Scientist: The target is UPF0301 protein SLUN_15130, or possibly one domain of it, and the binder is a 64-residue minibinder.
Target sequence: MTEVSSLTGRLLVASPALADPNFDRAVVLLLDHDDEGSLGVVINRPTPVVVGDILESWAALAGEPGVVFHGGPVSLDSALGVAVIPGDEGPLGWRRVYGAIGLVDLETPPELLSAALGSLRIFAGYAGWGPGQLEDELNDGAWYVVESEPGDVSSPRPESLWRAVLRRQRSELAMFATYPDDPSLN
Starting binder: SSRADRLQEILSIETKLEEAAEEGLDLEEELERLIEALARENPGYSEEFIEEIRRELERWIRRR

The two are predicted to dock like this:
Amino acid sequence: MTEVSSLTGRLLVASPALADPNFDRAVVLLLDHDDEGSLGVVINRPTPVVVGDILESWAALAGEPGVVFHGGPVSLDSALGVAVIPGDEGPLGWRRVYGAIGLVDLETPPELLSAALGSLRIFAGYAGWGPGQLEDELNDGAWYVVESEPGDVSSPRPESLWRAVLRRQRSELAMFATYPDDPSLN
Amino acid sequence: SSRADRLQEILSIETKLEEAAEEGLDLEEELERLIEALARENPGYSEEFIEEIRRELERWIRRR
Repeated sequence: MTEVSSLTGRLLVASPALADPNFDRAVVLLLDHDDEGSLGVVINRPTPVVVGDILESWAALAGEPGVVFHGGPVSLDSALGVAVIPGDEGPLGWRRVYGAIGLVDLETPPELLSAALGSLRIFAGYAGWGPGQLEDELNDGAWYVVESEPGDVSSPRPESLWRAVLRRQRSELAMFATYPDDPSLN
Repeated sequence: SSRADRLQEILSIETKLEEAAEEGLDLEEELERLIEALARENPGYSEEFIEEIRRELERWIRRR
């Protein structure tokens, strides 16, 4: 039998009923997932912090809108770089996560990535799950698991991403894209 | 010491090993040097955490 596939590279899409302010209508890209836990970044929560103000050398490469995104509630003083780099081989300073999506070593000169770069996003903080925790949350209906597309992490319209991801599904999930916006959940 | 820390350290050391490979250096010797530096520079990392990183990088070297 084939191994059970990892959720690495998948999206966790917050159920409309999920009221946790850290994850209300969040779209999470999973960067790592195994028996011992998971790590992801919320990809649809831009901040007013301009990338150039904290990572000057990376400013020219950060995709529109050129701001830091709030990746999650853990380690808000830490930055994670996620880059879409098409092709079979990646540059120095980039580690493939899933398909064209990978992690960036922000200590590497940006010039090593610039020629190959499709897009770049900078996240402050991240979301983490301990052993069994994500699985319990999935069983409780807190998240929908869907396939990612490379454009998701770099979406220029993060406020629309939650609905856009749900709308493109060919299942019951597309119905949730018709829910009215509810500012009280923000 | 978290999963994010592990991934960032692995990415940093992979970058240095690729540079070493381009220079023709022995990657297993370089890995040992880099792991020793990691442990020395981060006394808060447990032996188990360091060994997780070492094992992943050893697999990475073999797959090159």
Where on the target does the binder sit?

Colleague: On a patch of strands and loops with three characters. One part is acidic, with the target's Asp32 and Asp34 at one end and Asp105 and Glu107 at the other. Between them lie greasy residues, including Leu39, Leu92, Trp94 and Leu103. The third feature is a positive charge, the target's Arg95. The binder lays its first helix across all of this. Its Arg3 and Arg6 pair with the target's Asp32, its Leu7 and Leu11 cover Leu103, and its Glu14, with Glu56 from the third helix, pairs with Arg95. All of this is computed, structures and rankings alike; nothing here is measured.

Scientist: Start with Leu11Val+Ser12Arg. The binder's Leu11 packs against the target's Trp94, Arg95, Leu103, Val104 and Asp105, while Ser12 only grazes Asp105. Could this pair boost the avidity of the binder for the target?

Colleague: Yes, it is predicted to boost binding, by a plain margin, so both changes join the parent. Val11 keeps Arg95, Leu103 and Asp105 but gives up Trp94 and Val104. Arg12 now lies against Asp105 and Glu107 and forms a salt bridge with Glu107. A positive side chain facing two acids probably helps, though the changes come as a pair.

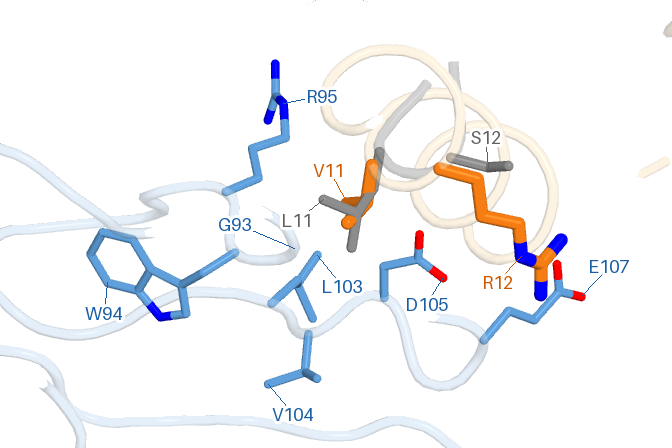
Leu11Val and Ser12Arg in close-up, old side chains gray, new ones orange, and target residues including Arg95, Leu103, Asp105 and Glu107 blue. In every panel, a dashed line is a polar contact in that particular model; the text goes by what most predictions agree on, which may be fewer bonds.

Scientist: Next, Arg3Lys+Leu7Ile. The binder's Arg3 pairs with the target's Asp32 and Asp34 and lies along Gly37, Ser38 and Leu39; Leu7 packs on Asp32 and Leu103. Is this mutant going to bind the target worse?

Colleague: Yes, much worse, by prediction. The parent stays. The model doesn't settle on a placement for this mutant, so there are no new contacts to read. Lysine keeps the charge and isoleucine keeps the grease, so perhaps the exact shape of these side chains matters, but the pair can't say which one.

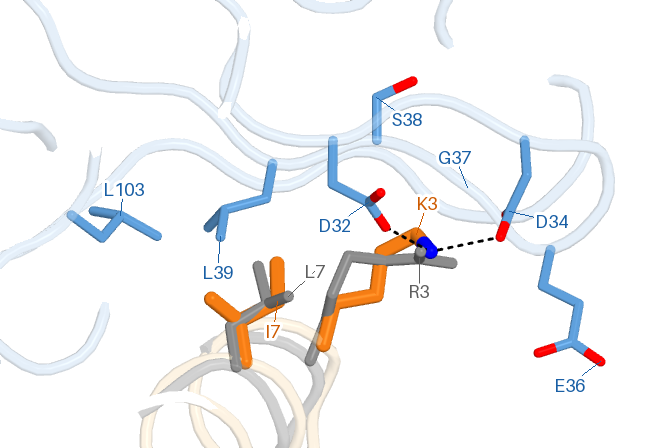
Arg3Lys and Leu7Ile beside the target's Asp32, Asp34, Leu39 and Leu103.

Scientist: How would Arg6Ala+Glu18Asp change the interaction with the target? The binder's Arg6 has a salt bridge to the target's Asp32, and Glu18 rests on Leu92.

Colleague: It would weaken it greatly, the model predicts, so neither change is kept. Again no reliable pose comes out. Alanine can't pair with Asp32, and aspartate is shorter than glutamate, so either contact may suffer. The blame can't be divided.

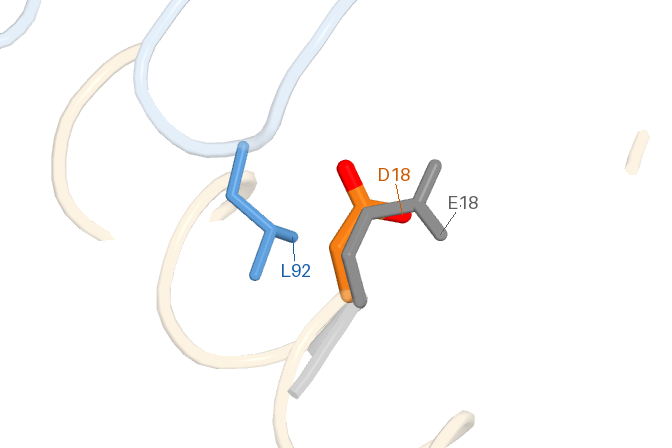
Glu18Asp beside the target's Leu92.

Scientist: True or false: the Arg3Glu+Arg6Tyr mutant is predicted to bind the target less tightly than the parent does. Both arginines pair with the target's Asp32, and Arg3 also reaches Asp34.

Colleague: True; its predicted binding is far weaker, and the parent is unchanged. The mutant has no trustworthy pose. Glutamate would bring a negative charge toward two aspartates, which should repel, and tyrosine has no positive charge to offer Asp32.

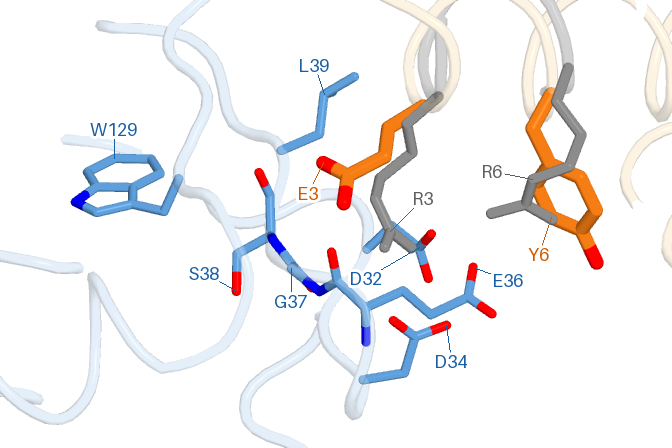
Arg3Glu and Arg6Tyr, with the target's Asp32, Asp34, Leu39 and Trp129 among the residues drawn.

Scientist: Now Ser2Ala+Ile10Glu. The binder's Ser2 hydrogen-bonds to the target's Tyr126, and Ile10 packs on Arg95. Could this boost avidity?

Colleague: No, it is predicted to weaken binding, plainly though not drastically, and the parent stands. Glu10 still lies against Arg95 and adds a salt bridge to it, while Ala2 has no lasting contact. Losing the hydrogen bond to Tyr126 may cost more than the added charge pair returns, since Arg95 already has Glu14 and Glu56 as partners.

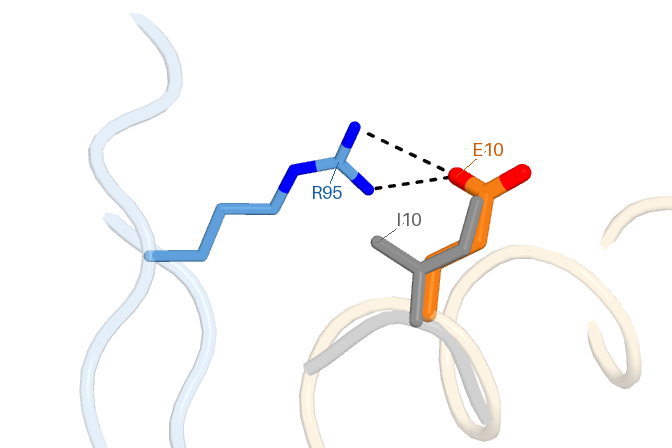
Ile10Glu beside the target's Arg95.

Scientist: Then Glu9Asp+Glu18Arg. Glu9 touches nothing on the target, and Glu18 rests on the target's Leu92. Is this mutant going to bind worse?

Colleague: No, better, according to the prediction, and by a plain margin. Both changes are carried forward. Arg18 still packs on Leu92, and it adds a salt bridge to the target's Glu89 and hydrogen bonds to the backbone of Gly90, Pro91 and Trp94. Asp9 touches nothing, like Glu9 before it. The long, charged arginine is the likelier source of the gain, though the two changes aren't separated.

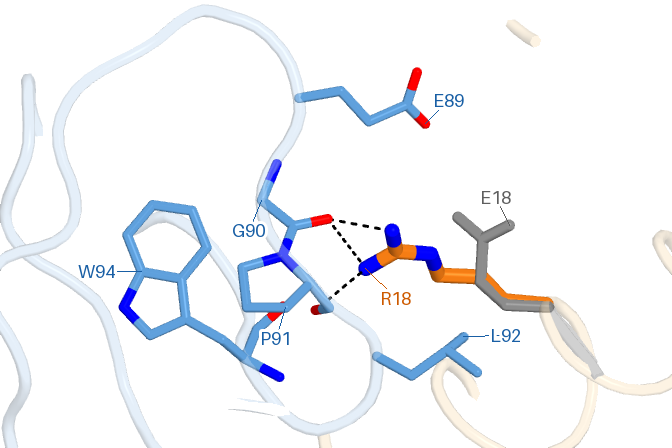
Glu18Arg beside the target's Glu89, Gly90, Pro91, Leu92 and Trp94.

Scientist: How would Arg12Phe+Glu14Val change the interaction? In the parent, Arg12 pairs with the target's Glu107 and packs on Asp105, while Glu14 pairs with Arg95.

Colleague: It would weaken it by a large margin, the model expects, and the parent remains. No confident placement emerges. Both new side chains are uncharged, so neither salt bridge could form, which is a reasonable explanation for the drop.

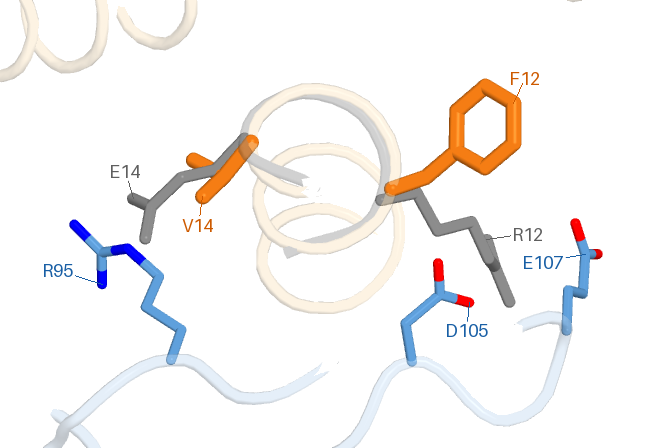
Arg12Phe and Glu14Val laid onto the earlier design's pose, with the target's Arg95, Asp105 and Glu107.

Scientist: True or false: the Ser1Ala+Glu19Gly mutant is predicted to bind less tightly than the parent. Ser1 touches nothing, and Glu19 packs on the target's Leu92.

Colleague: False; predicted binding is roughly equal, so the parent is kept. Gly19 hardly reaches Leu92, and Ala1 is as idle as Ser1. The binder's Ala4 picks up a contact with the target's Leu39. Glu19's touch on Leu92 probably contributes little, as Arg18 already covers that leucine.

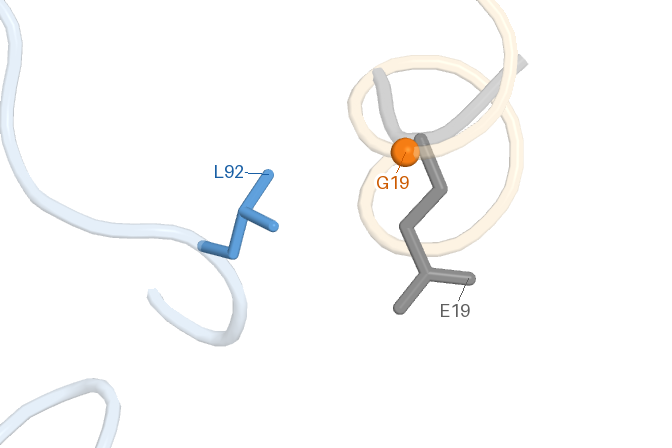
Glu19Gly beside the target's Leu92.

Scientist: Arg3Ser+Glu56Gln, then. Arg3 pairs with the target's Asp32 and Asp34, and Glu56 pairs with Arg95. Could the swap boost avidity?

Colleague: No, the prediction is weaker binding, and by a lot. The parent holds. The model offers no dependable pose. Serine and glutamine are both neutral, so the salt bridges at both ends would be lost, and that probably explains the fall without saying which end matters more.

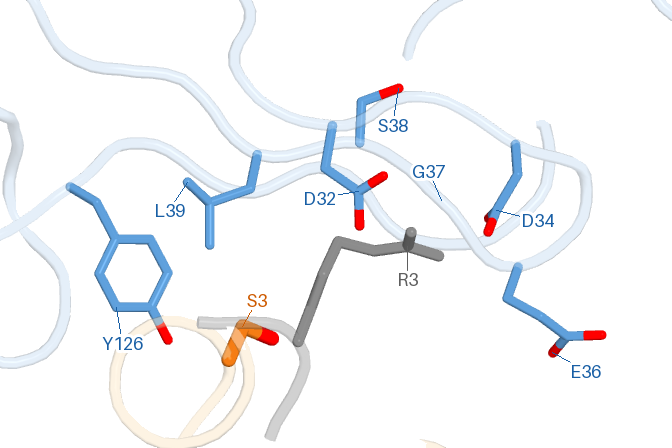
Arg3Ser beside target residues including Asp32, Asp34, Leu39 and Tyr126.

Scientist: What about Leu7Ala+Val11Ala? Leu7 packs on the target's Asp32 and Leu103; Val11 packs on Arg95, Leu103 and Asp105. Is this mutant going to bind worse?

Colleague: Yes, far worse, by prediction, and neither alanine is adopted. The pose is too uncertain to read. Both changes trim greasy side chains that meet at Leu103, so lost hydrophobic contact is the natural suspect.

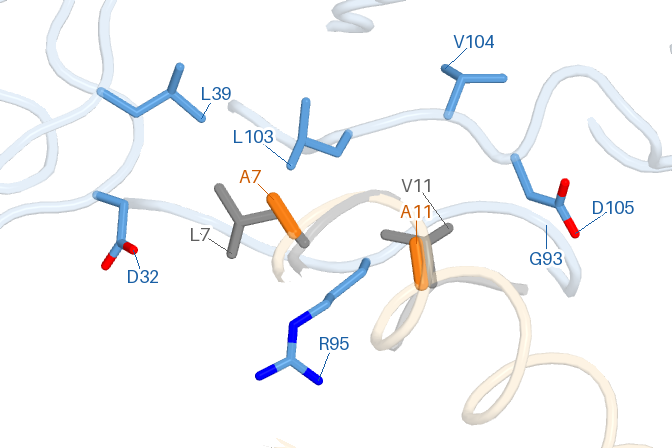
Leu7Ala and Val11Ala, with the target's Asp32, Arg95, Leu103 and Asp105 among the residues drawn.

Scientist: How would Arg3Val+Glu19Asp change the interaction? Arg3 still holds the target's Asp32 and Asp34, and Glu19 packs on Leu92.

Colleague: It would weaken it heavily, the model predicts, leaving the parent as it was. No settled pose is available. Valine can't pair with the aspartates, which may be the main loss, but the change at 19 is untested alone.

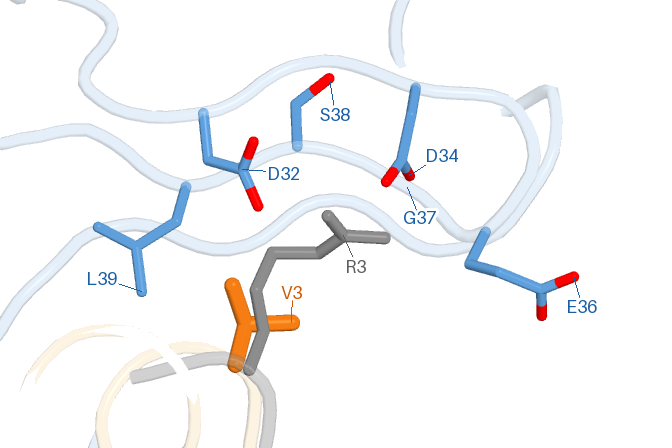
Arg3Val beside the target's Asp32, Asp34, Gly37 and Leu39.

Scientist: True or false: the Ser1His+Arg12Tyr mutant is predicted to bind less tightly than the parent. Ser1 is free of the target, and Arg12 pairs with the target's Glu107 and packs on Asp105.

Colleague: True; its predicted binding is much weaker, and the parent stays. Here the model does give a pose. Tyr12 merely skims Asp105 and Glu107, and His1 touches nothing. Tyrosine lacks the positive charge that suits those two acids, which likely accounts for the loss.

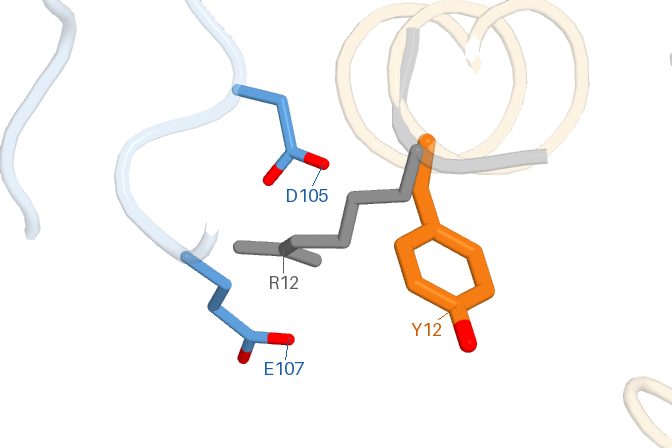
Arg12Tyr beside the target's Asp105 and Glu107.

Scientist: Glu19Ala+Glu52Ser next. Glu19 packs on the target's Leu92, and Glu52 makes no contact. Could this boost avidity?

Colleague: Yes, it is predicted to boost binding, by a plain margin, and both changes enter the parent. The contacts don't explain why. Ala19 scarcely meets Leu92, Ser52 touches nothing, and Arg6 even loses its salt bridge to Asp32. The only contact gained is the binder's Ala4 on the target's Leu39.

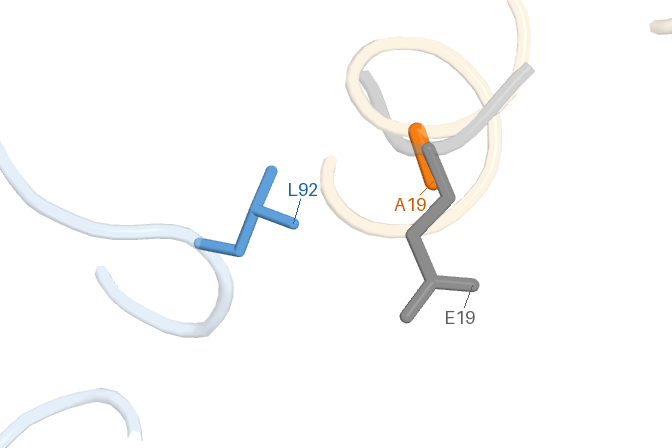
Glu19Ala beside the target's Leu92.

Scientist: Arg3Lys comes back, now as Arg3Lys+Val11Ile. Arg3 pairs with the target's Asp32 and Asp34 and packs on Leu39; Val11 packs on Arg95, Leu103 and Asp105. Is this mutant going to bind worse?

Colleague: Yes, plainly worse, by prediction, and the parent is untouched. Lys3 keeps both salt bridges but loses Leu39, and Ile11 touches the same residues as Val11. The lost packing at 3 may matter, yet the contacts change so little that the explanation stays tentative.

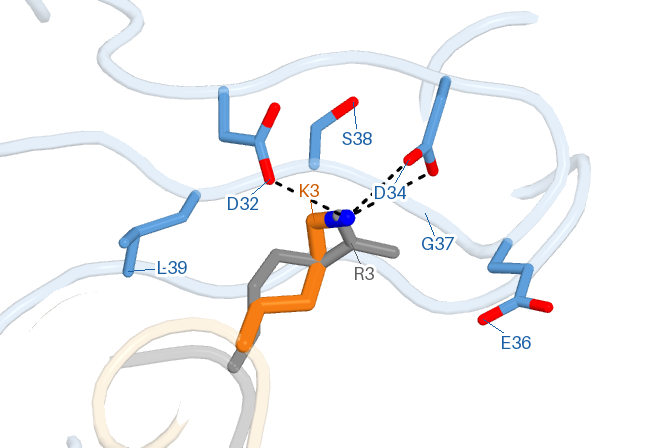
Arg3Lys beside the target's Asp32, Asp34, Gly37, Ser38 and Leu39.

Scientist: How would Val11Thr+Glu14Lys change the interaction? Val11 has the contacts just described, and Glu14 pairs with the target's Arg95.

Colleague: It would weaken it by a large margin, the model expects, so the parent carries on. Thr11 keeps Val11's contacts, while Lys14 sits close to Arg95 with the same charge. That repulsion, replacing a salt bridge, is the likeliest cause, though threonine is also more polar than valine.

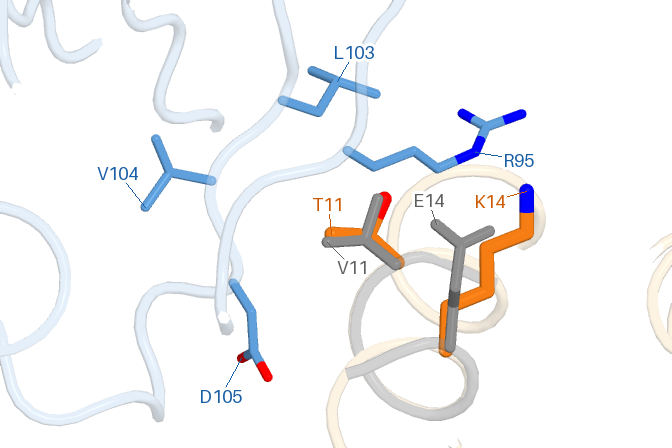
Val11Thr and Glu14Lys beside the target's Arg95, Leu103, Val104 and Asp105.

Scientist: True or false: the Leu7Met+Gln8Asn mutant is predicted to bind less tightly than the parent. Leu7 now packs only on the target's Leu103; Gln8 hydrogen-bonds to the backbone of Ala79 and packs on Leu80.

Colleague: True; its predicted binding is weaker, by a plain margin, and neither change is kept. Met7 gains Leu31, Asp32 and Leu39, and Asn8 keeps its hydrogen bond but, being shorter, loses Leu80. Elsewhere Arg12 drops its salt bridge to Glu107, which may outweigh the new contacts.

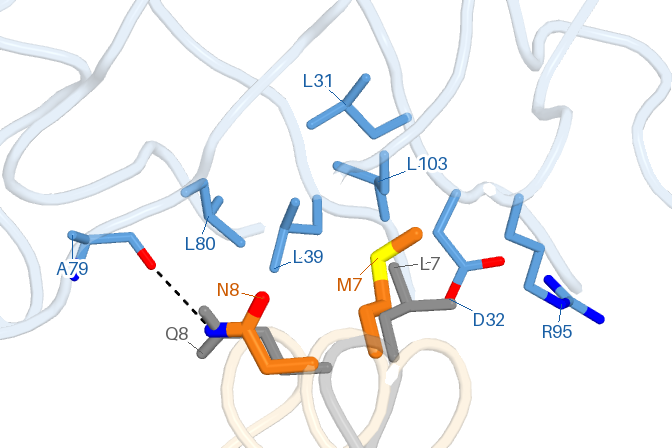
Leu7Met and Gln8Asn, with the target's Leu31, Ala79, Leu80 and Leu103 among the residues drawn.

Scientist: So which design ends up best?

Colleague: The parent that came out of Glu19Ala+Glu52Ser. It carries Glu9Asp, Leu11Val, Ser12Arg, Glu18Arg, Glu19Ala and Glu52Ser, and it is predicted to bind far better than the starting design.
Final binder: SSRADRLQDIVRIETKLRAAAEEGLDLEEELERLIEALARENPGYSEEFIESIRRELERWIRRR

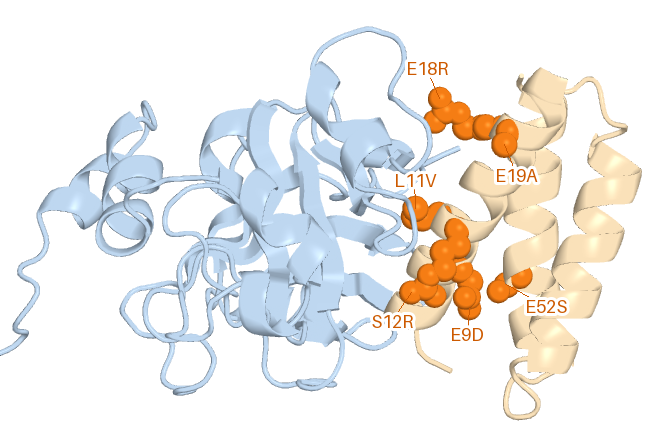
The whole final complex, target pale blue and binder pale orange, with the side chains that differ from the start as orange spheres.

Scientist: What does this target want from a binder?

Colleague: The predictions favor a first helix whose charges oppose the target's. At position 3 they favor arginine, facing Asp32 and Asp34: lysine, glutamate, serine and valine all rank lower, though always alongside a second change. Position 12 also favors a positive side chain, near Asp105 and Glu107, and the mutants with an aromatic there do badly. Position 18 suits a long arginine that can reach the loop around Leu92.

Scientist: And around Arg95?

Colleague: Keep acids at 14 and 56. Valine or lysine at 14, and glutamine at 56, appear only in mutants that rank far lower. An extra acid at 10 doesn't rescue a mutant that also loses Ser2, so keeping Ser2 for Tyr126 looks sensible.

Scientist: The greasy middle?

Colleague: Leucine at 7 and valine at 11, over Leu103. Every substitute tried at 7, and alanine, isoleucine or threonine at 11, sits in a lower-ranked mutant, again never alone. Gln8 seems worth keeping too.

Scientist: Where is the evidence thinnest?

Colleague: At 6 and 19. Replacing Arg6 goes with large losses, yet the best design lacks its salt bridge. Position 19 tolerates a small residue, for reasons the contacts don't show. Above all, the predictions favor avoiding a negative charge by the aspartates, a positive one by Arg95, or alanines over Leu103.